A flexible stretch of chain rich in glycine and serine is hard to grip, because it offers polar backbone but little side chain to enclose. That was the problem posed by this target, a eukaryotic glutaredoxin domain-containing protein. The site combined its N-terminal tail with a nearby patch of proline and leucine side chains.

Target sequence: MASGSQGINISEMIDNLINNNKVMVFSKSYCPYCLNAKDLLDELNIPFRTIELDQDPLGYLIQDTLSKMTGQWTVPNIFINGRSIGGCDDLNILHTKGQLEEILAE

Starting minibinder, 77 residues: SLRVYQFDLKDMSEKEIEEAMKRLKRLLKELKKEGYEGKAHLVNPPQGPTAVVSFEGLDDEDDIQRIGERLEAVVFQ

Modelled complex:
Amino acid sequence: MASGSQGINISEMIDNLINNNKVMVFSKSYCPYCLNAKDLLDELNIPFRTIELDQDPLGYLIQDTLSKMTGQWTVPNIFINGRSIGGCDDLNILHTKGQLEEILAE
Amino acid sequence: SLRVYQFDLKDMSEKEIEEAMKRLKRLLKELKKEGYEGKAHLVNPPQGPTAVVSFEGLDDEDDIQRIGERLEAVVFQ
């Protein structure tokens, strides 16, 4: 199916993903930090949406746009309730401090 | 803001893909003369080869559709 004649706005697509999912994880399928972040979310029974940038034709453009939006090029790039959380270390810190449930409830 | 088109090339041979990318690059030169500066890339995700064409600041709805139709016609010529 050729959907190529309809141009998409990358920023709008990213905003939709972030705003329509309580937890949104921009990921690469082979990345250990991405796997660790997903394992933590799974262990805590927190639902999340993911997009695997290494498997998406627009992955590089998505990653570049996220870098411009957040200042973070790296994956995982995590959003909760539309708010930029950062990466795997940032998620772990929130969990260790007991703050993750509060952010999810916002 | 970045405006992006993608074209699935999975049913094309390597030779057909090479020629499609050449036609795309020629069209981009014409579009540059019309004031639209775009870039074309060939990527190879798991679902197959894909042409990705991007333009910075392309926001007029009639232009978006017209340029998309020209790109598609050239790719699948």
């Amino acid at each position: 199916m050729a959907s190529g004649s309809q141009g998409i706005n990358i920023s709008e697509m990213i905003d939709n993903l972030i705003n329509n999912n309580k937890v949104m994880v921009f990921s690469k399928s082979y990345c250990p930090y991405c796997l660790n972040a997903k394992d933590l979310l799974d262990e805590l029974n927190i639902p999340f949406r993911t997009i695997e940038l290494d498997q998406d034709p627009l992955g590089y453009l998505i990653q570049d746009t996220l870098s411009k939006m957040t200042g973070q090029w790296t994956v995982p790039n995590i959003f909760i309730n539309g708010r930029s959380i950062g990466g795997c270390d940032d998620l772990n810190i929130l969990h260790t401090k007991g703050q993750l449930e509060e952010i999810l409830a916002e | 803001s970045l405006r992006v088109y993608q074209f699935d090339l999975k049913d094309m041979s390597e030779k057909e893909i090479e020629e499609a990318m050449k036609r795309l690059k020629r069209l981009l030169k014409e579009l540059k003369k019309e004031g639209y500066e775009g870039k074309a890339h060939l990527v190879n995700p798991p679902q197959g080869p894909t042409a990705v064409v991007s333009f910075e600041g392309l926001d007029d709805e009639d232009d978006i559709q017209r340029i998309g139709e020209r790109l598609e016609a050239v790719v699948f010529q």

All structures and outcomes here were computed rather than measured, and real binding may differ. At the start, the binder's first strand lay along the target's tail, with binder Leu2 and Val4 hydrogen-bonded backbone to backbone with target Ile10 and Ile8. Each step was compared with the reference, the best design up to that point.

## Step 1: Y5E/F7D

In the first strand, binder Tyr5 lay against target Ser5, Gln6 and Gly7, and binder Phe7 against target Gly4. The Y5E/F7D variant was predicted to bind far less tightly than the reference. It could not be placed reliably on the target. Flat rings can cover exposed backbone, which small, strongly hydrated carboxylates probably could not do, although this step did not separate the substitutions.

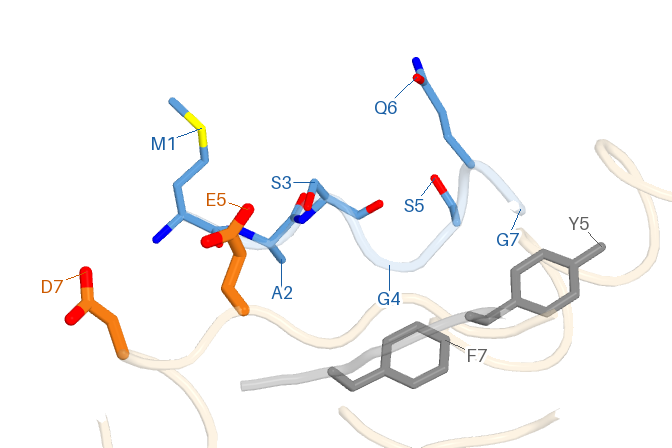
Y5E/F7D laid onto the earlier pose beside target Met1 to Gly7, with old side chains gray, new ones orange and target residues blue. Each close-up shows one of several predicted models, with close polar atoms joined by dashes; the text follows the consensus of the predictions, so the two can differ.

## Step 2: S1A/I64F

Binder Ser1 hydrogen-bonded to target Asn9, while binder Ile64, in the second helix, grazed target Ser5 and Gly7. The predicted affinity of S1A/I64F trailed that of the reference by a wide margin. The binding geometry became uncertain. Loss of the hydroxyl, crowding by the new ring, or both could have been responsible.

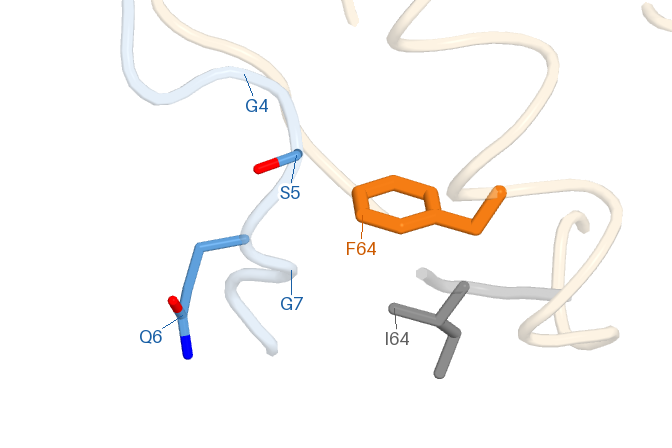
I64F with target Gly4, Ser5, Gln6 and Gly7.

## Step 3: E14K/K32R

Binder Glu14 and Lys32 sat in the first helix, without persistent target contacts. E14K/K32R was predicted to leave binding about unchanged, and the reference was retained. The new residues also stayed clear of the target, which probably explained why even a charge reversal was tolerated.

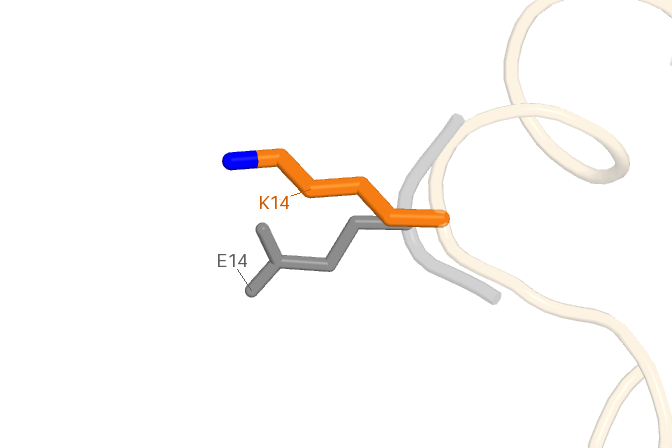
E14K, with no target residue near enough to be drawn.

## Step 4: R3E

Binder Arg3, in the first strand, rested against target Gly7, Ile8 and Asn9 and hydrogen-bonded to the Gly7 backbone. The computed effect of R3E on binding was detrimental. No dependable arrangement emerged. Glutamate cannot donate that bond, and its negative charge may have been poorly suited to a place beside backbone carbonyls.

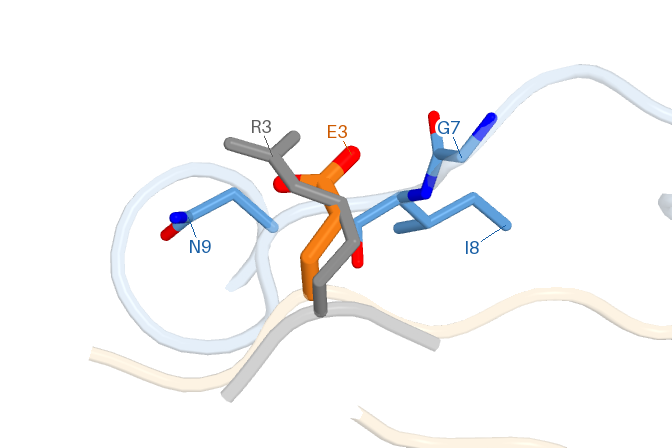
R3E with target Gly7, Ile8 and Asn9.

## Step 5: L2N/F76Y

Binder Leu2 paired with the backbone of target Ile10 and touched target Leu61; binder Phe76, in the second helix, had no lasting contact. In the model, L2N/F76Y appeared to have little effect on binding and was not adopted. Asn2 kept the backbone bond but lost Leu61, and Tyr76 remained outside the interface. The backbone at position 2 therefore seemed more important than its side chain.

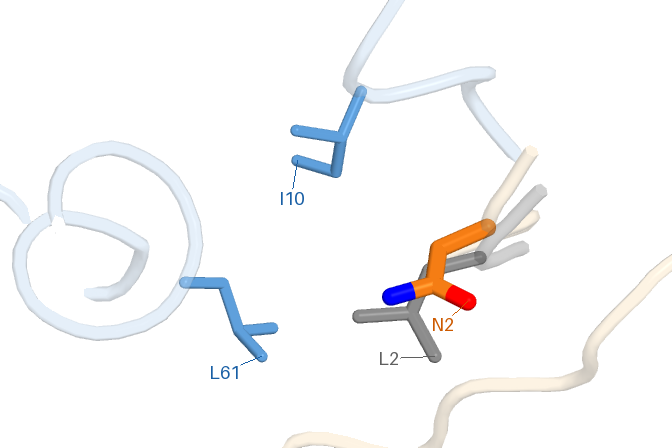
L2N with target Ile10 and Leu61.

## Step 6: G68T

Binder Gly68, in the second helix, only brushed target Ser5. The G68T variant was expected to bind less tightly than the reference. Its placement was uncertain. A β-branched side chain may have taken up room needed by the tail, or strained the helix.

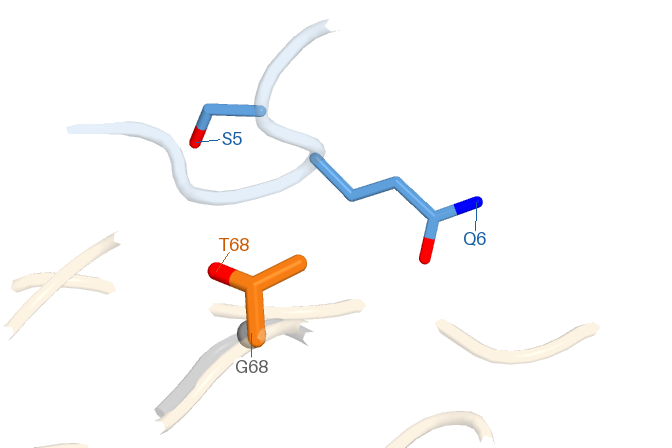
G68T with target Ser5 and Gln6.

## Step 7: V4I/D59K

Binder Val4 paired with target Ile8 and nestled against target Ile10, Leu58 and Leu61. Binder Asp59, in a loop, lightly touched target Asn9. The computed affinity of V4I/D59K fell far below that of the reference. No convincing complex formed in the model. An extra carbon may have overfilled a snug hydrophobic site, but the charge reversal could equally have contributed.

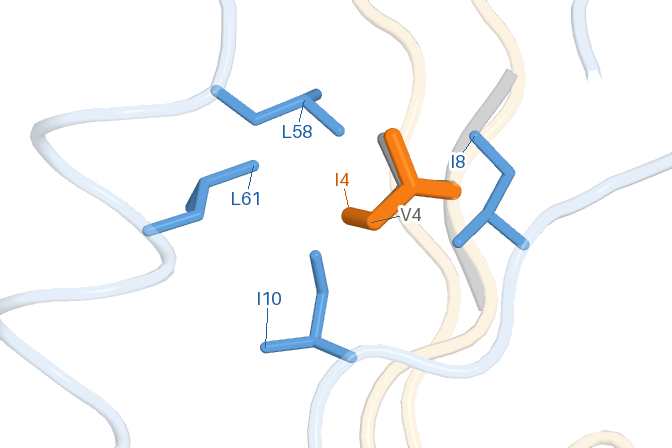
V4I with target Ile8, Ile10, Leu58 and Leu61.

## Step 8: L2I/V43L

Binder Leu2 contacted target Ile10 and Leu61, and binder Val43, in the second strand, met target Pro57. L2I/V43L was predicted to weaken binding. The model did not settle on a position for the binder. Both substitutions preserved hydrophobicity, so shape was the likelier problem, perhaps a longer side chain crowding Pro57.

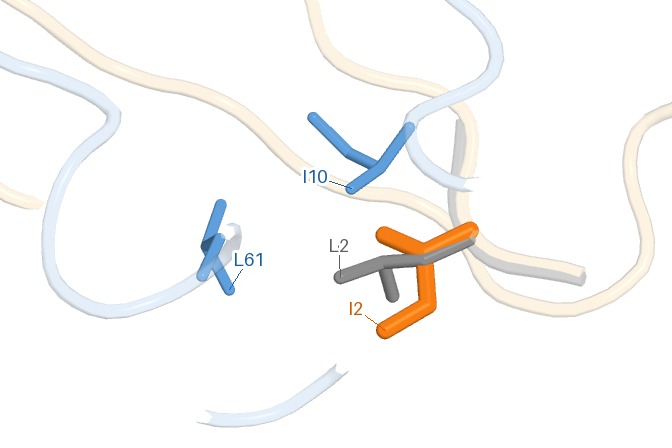
L2I with target Ile10 and Leu61.

## Step 9: Y5E

This step changed only binder Tyr5, whose ring covered target Ser5, Gln6 and Gly7. The predicted effect of Y5E was strongly detrimental. The complex was again poorly defined, probably because glutamate supplied no comparable flat surface. Y5E was thus sufficient for a loss like that in step 1, leaving the role of F7D unresolved.

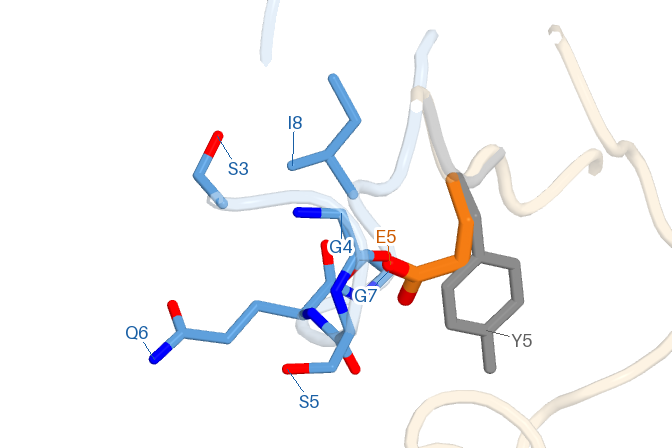
Y5E laid onto the earlier pose beside target Ser3 to Ile8.

## Step 10: Y5R

The same binder tyrosine, lying along target Ser5 to Gly7, was replaced with arginine. In the model, Y5R appeared to impair binding severely. No trustworthy geometry resulted. Since both signs of charge fared badly, the position seemed to need an uncharged or aromatic surface.

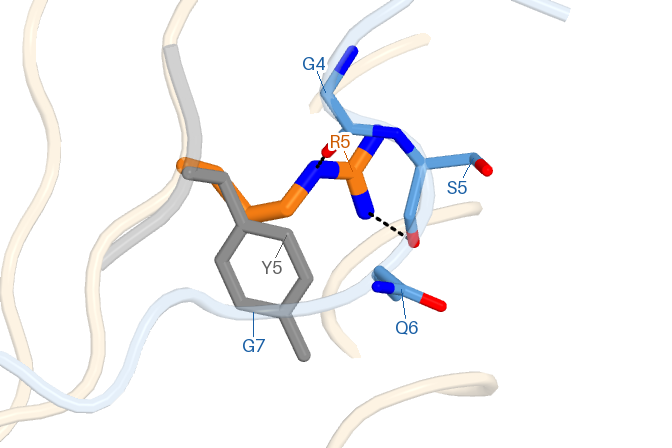
Y5R with target Gly4, Ser5, Gln6 and Gly7.

## Step 11: Q6L

Binder Gln6, in the first strand, touched target Leu58. The Q6L variant was predicted to bind more tightly and became the reference. Leu6 contacted target Ser3, Ile8, Pro57 and Leu58, while its backbone hydrogen-bonded to target Ser3 and to the backbone of target Gly4. Elsewhere, binder Val52 lost its contact with Leu58, and binder Glu72 its hydrogen bond to target Ser5. Removing a polar amide from these nonpolar surroundings probably let more of the tail settle against the strand.

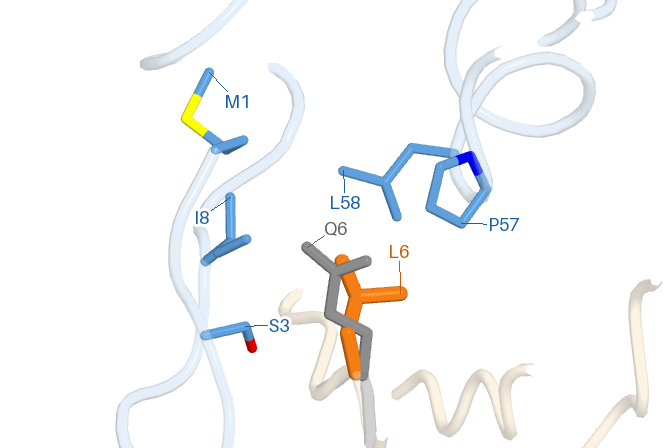
Q6L with target Met1, Ser3, Ile8, Pro57 and Leu58.

## Step 12: L42V

Binder Leu42, in the second strand, had no persistent contact with the target. The predicted affinity conferred by L42V far exceeded that of the reference, and the substitution was carried forward with Q6L. Val42 made no regular contact either, so contacts did not explain the gain. Valine favors β-strands and may have steadied the sheet presenting neighboring Val43 to the target.

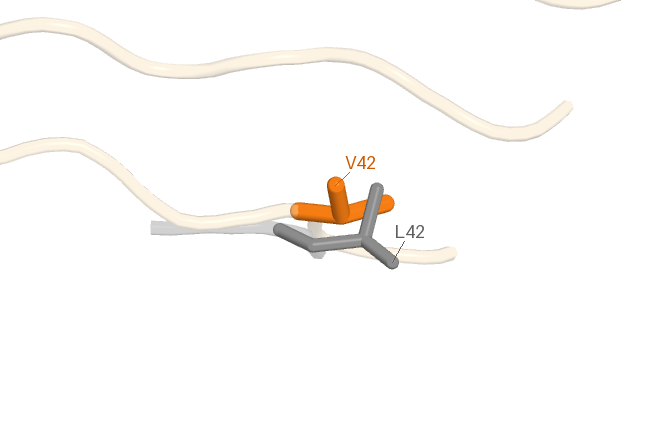
L42V, with no target residue near enough to be drawn.

## Step 13: R3T/L6A

In the reference, binder Arg3 lay along target Gly7, Ile8 and Asn9. Binder Leu6 touched target Ser3, Pro57 and Leu58 and hydrogen-bonded to Ser3 and Gly4. R3T/L6A was predicted to leave binding about the same and was set aside.

Thr3 touched only Gly7. Ala6 gave up the leucine's packing but met target Ala2 and paired with the backbones of Ser3 and Gly4. Binder Phe7 gained target Ser5 and binder Val52 regained Leu58, while binder Leu2 lost side-chain contact with target Ile10. These shifts may have offset one another, and they suggested that neither arginine nor leucine was indispensable.

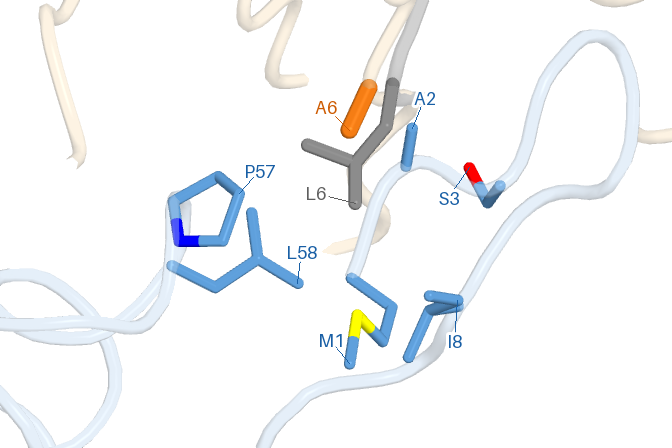
L6A with target Met1, Ala2, Ser3, Ile8, Pro57 and Leu58.

## Step 14: Y5E/V43I

Binder Tyr5 still covered target Ser5 to Gly7, and binder Val43 still met target Pro57. The modelled effect of Y5E/V43I was highly detrimental. The binder could not be positioned with confidence. Given step 9, the glutamate was the probable cause, and little could be inferred about V43I.

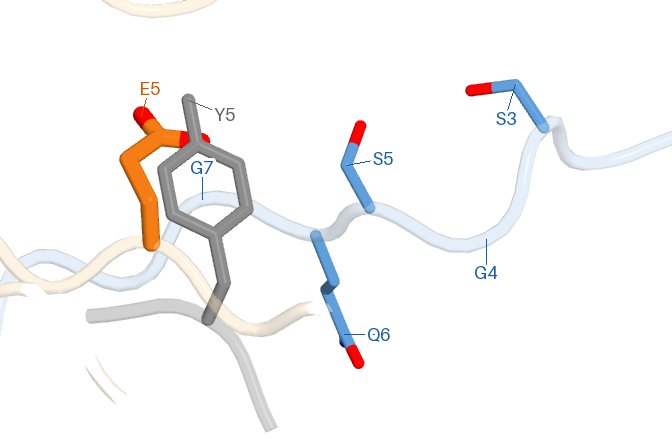
Y5E with target Ser3 to Gly7.

## Step 15: I64L

Binder Ile64 now skimmed target Ser5 and Gln6. I64L appeared to make little difference to predicted binding, so the reference stood. Leu64 rested against target Gln6, while binder Tyr5 lost contact with target Ser5. An aliphatic residue of equal size seemingly traded one small contact for another.

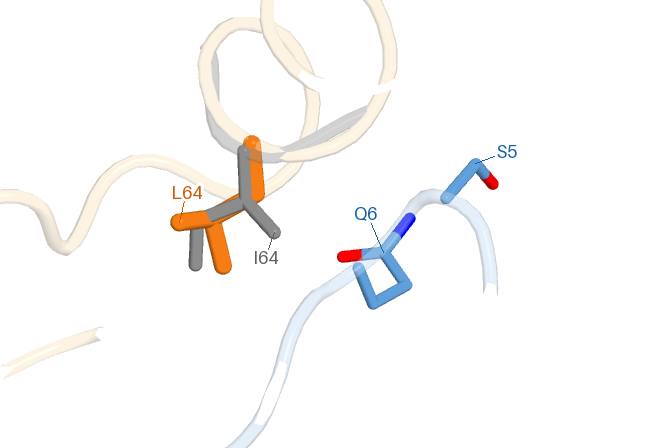
I64L with target Ser5 and Gln6.

## Step 16: L2I/P45V

Binder Leu2 paired with target Ile10 and touched both Ile10 and Leu61; binder Pro45, in a loop, lay against target Pro57. The L2I/P45V variant was predicted to bind more tightly and became the reference. Ile2 kept its Ile10 interactions but lost Leu61, whereas Val45 reached target Gln55, Asp56 and Pro57. Broader coverage of that target loop was a plausible reason, though neither substitution was tried alone. The presence of L2I here also cast suspicion on V43L in step 8, albeit in a different background.

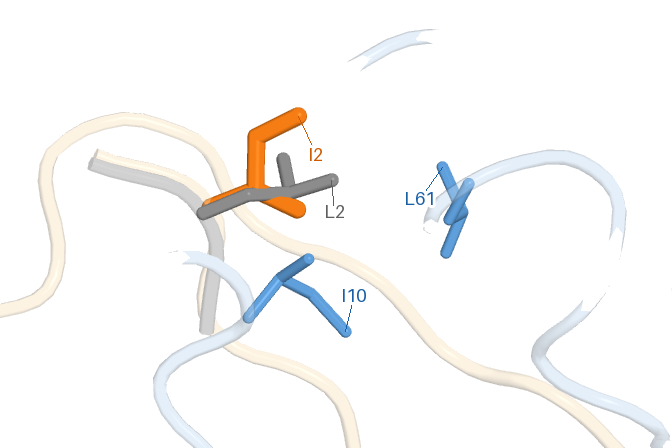
L2I with target Ile10 and Leu61.

## Step 17: Y5F

Binder Tyr5 again lay over target Ser5, Gln6 and Gly7. The computed affinity with Y5F roughly equaled that of the reference, which was retained. Phe5 covered the same residues, although binder Leu6 lost its backbone hydrogen bond to target Ser3. Taken with the glutamate and arginine variants, this suggested that the ring mattered and the hydroxyl was dispensable.

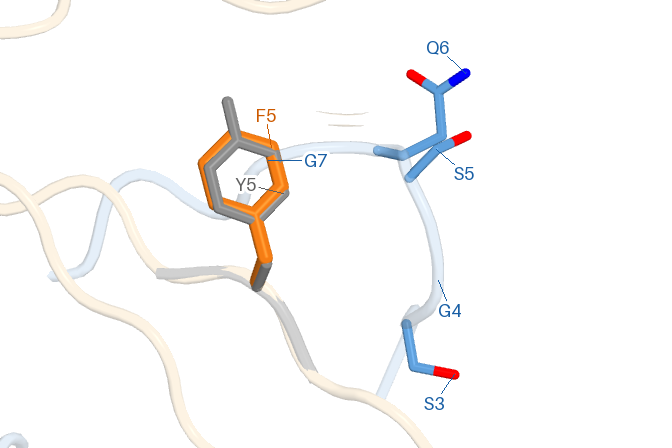
Y5F with target Ser3 to Gly7.

## The resulting design and its lessons

The best design came from step 16 and carried L2I/Q6L/L42V/P45V. It was predicted to bind far better than the starting design, with a confidently modelled interface.

Final sequence: SIRVYLFDLKDMSEKEIEEAMKRLKRLLKELKKEGYEGKAHVVNVPQGPTAVVSFEGLDDEDDIQRIGERLEAVVFQ

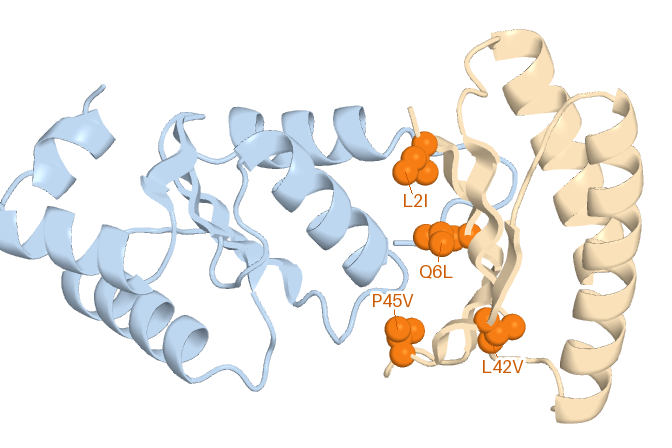
The final complex, with the target pale blue, the binder pale orange and side chains that differ from the start as orange spheres.

The predictions favored a binder strand that paired with the target's tail, through the backbones of binder positions 2, 4 and 6 with target Ile10, Ile8 and Gly4. Position 2 tolerated varied side chains. Valine at 4 fitted against target Ile10, Leu58 and Leu61, and position 6 suited a nonpolar residue, with leucine reaching target Ile8, Pro57 and Leu58. Position 5 needed an aromatic ring over target Ser5 to Gly7, supported by binder Phe7 on target Gly4 and binder Glu72 hydrogen-bonded to target Ser5.

Around target Pro57, the favored arrangement had compact side chains: binder Val43, Val45 and Thr50, with Pro46 on target Gln55. Valine at binder position 42 gave the largest predicted gain without a direct contact.

The predictions disfavored either charge at binder position 5, glutamate at 3 and threonine in place of Gly68. Extra bulk at binder positions 4, 43 and 64 also warranted caution, although each was tried only alongside another substitution.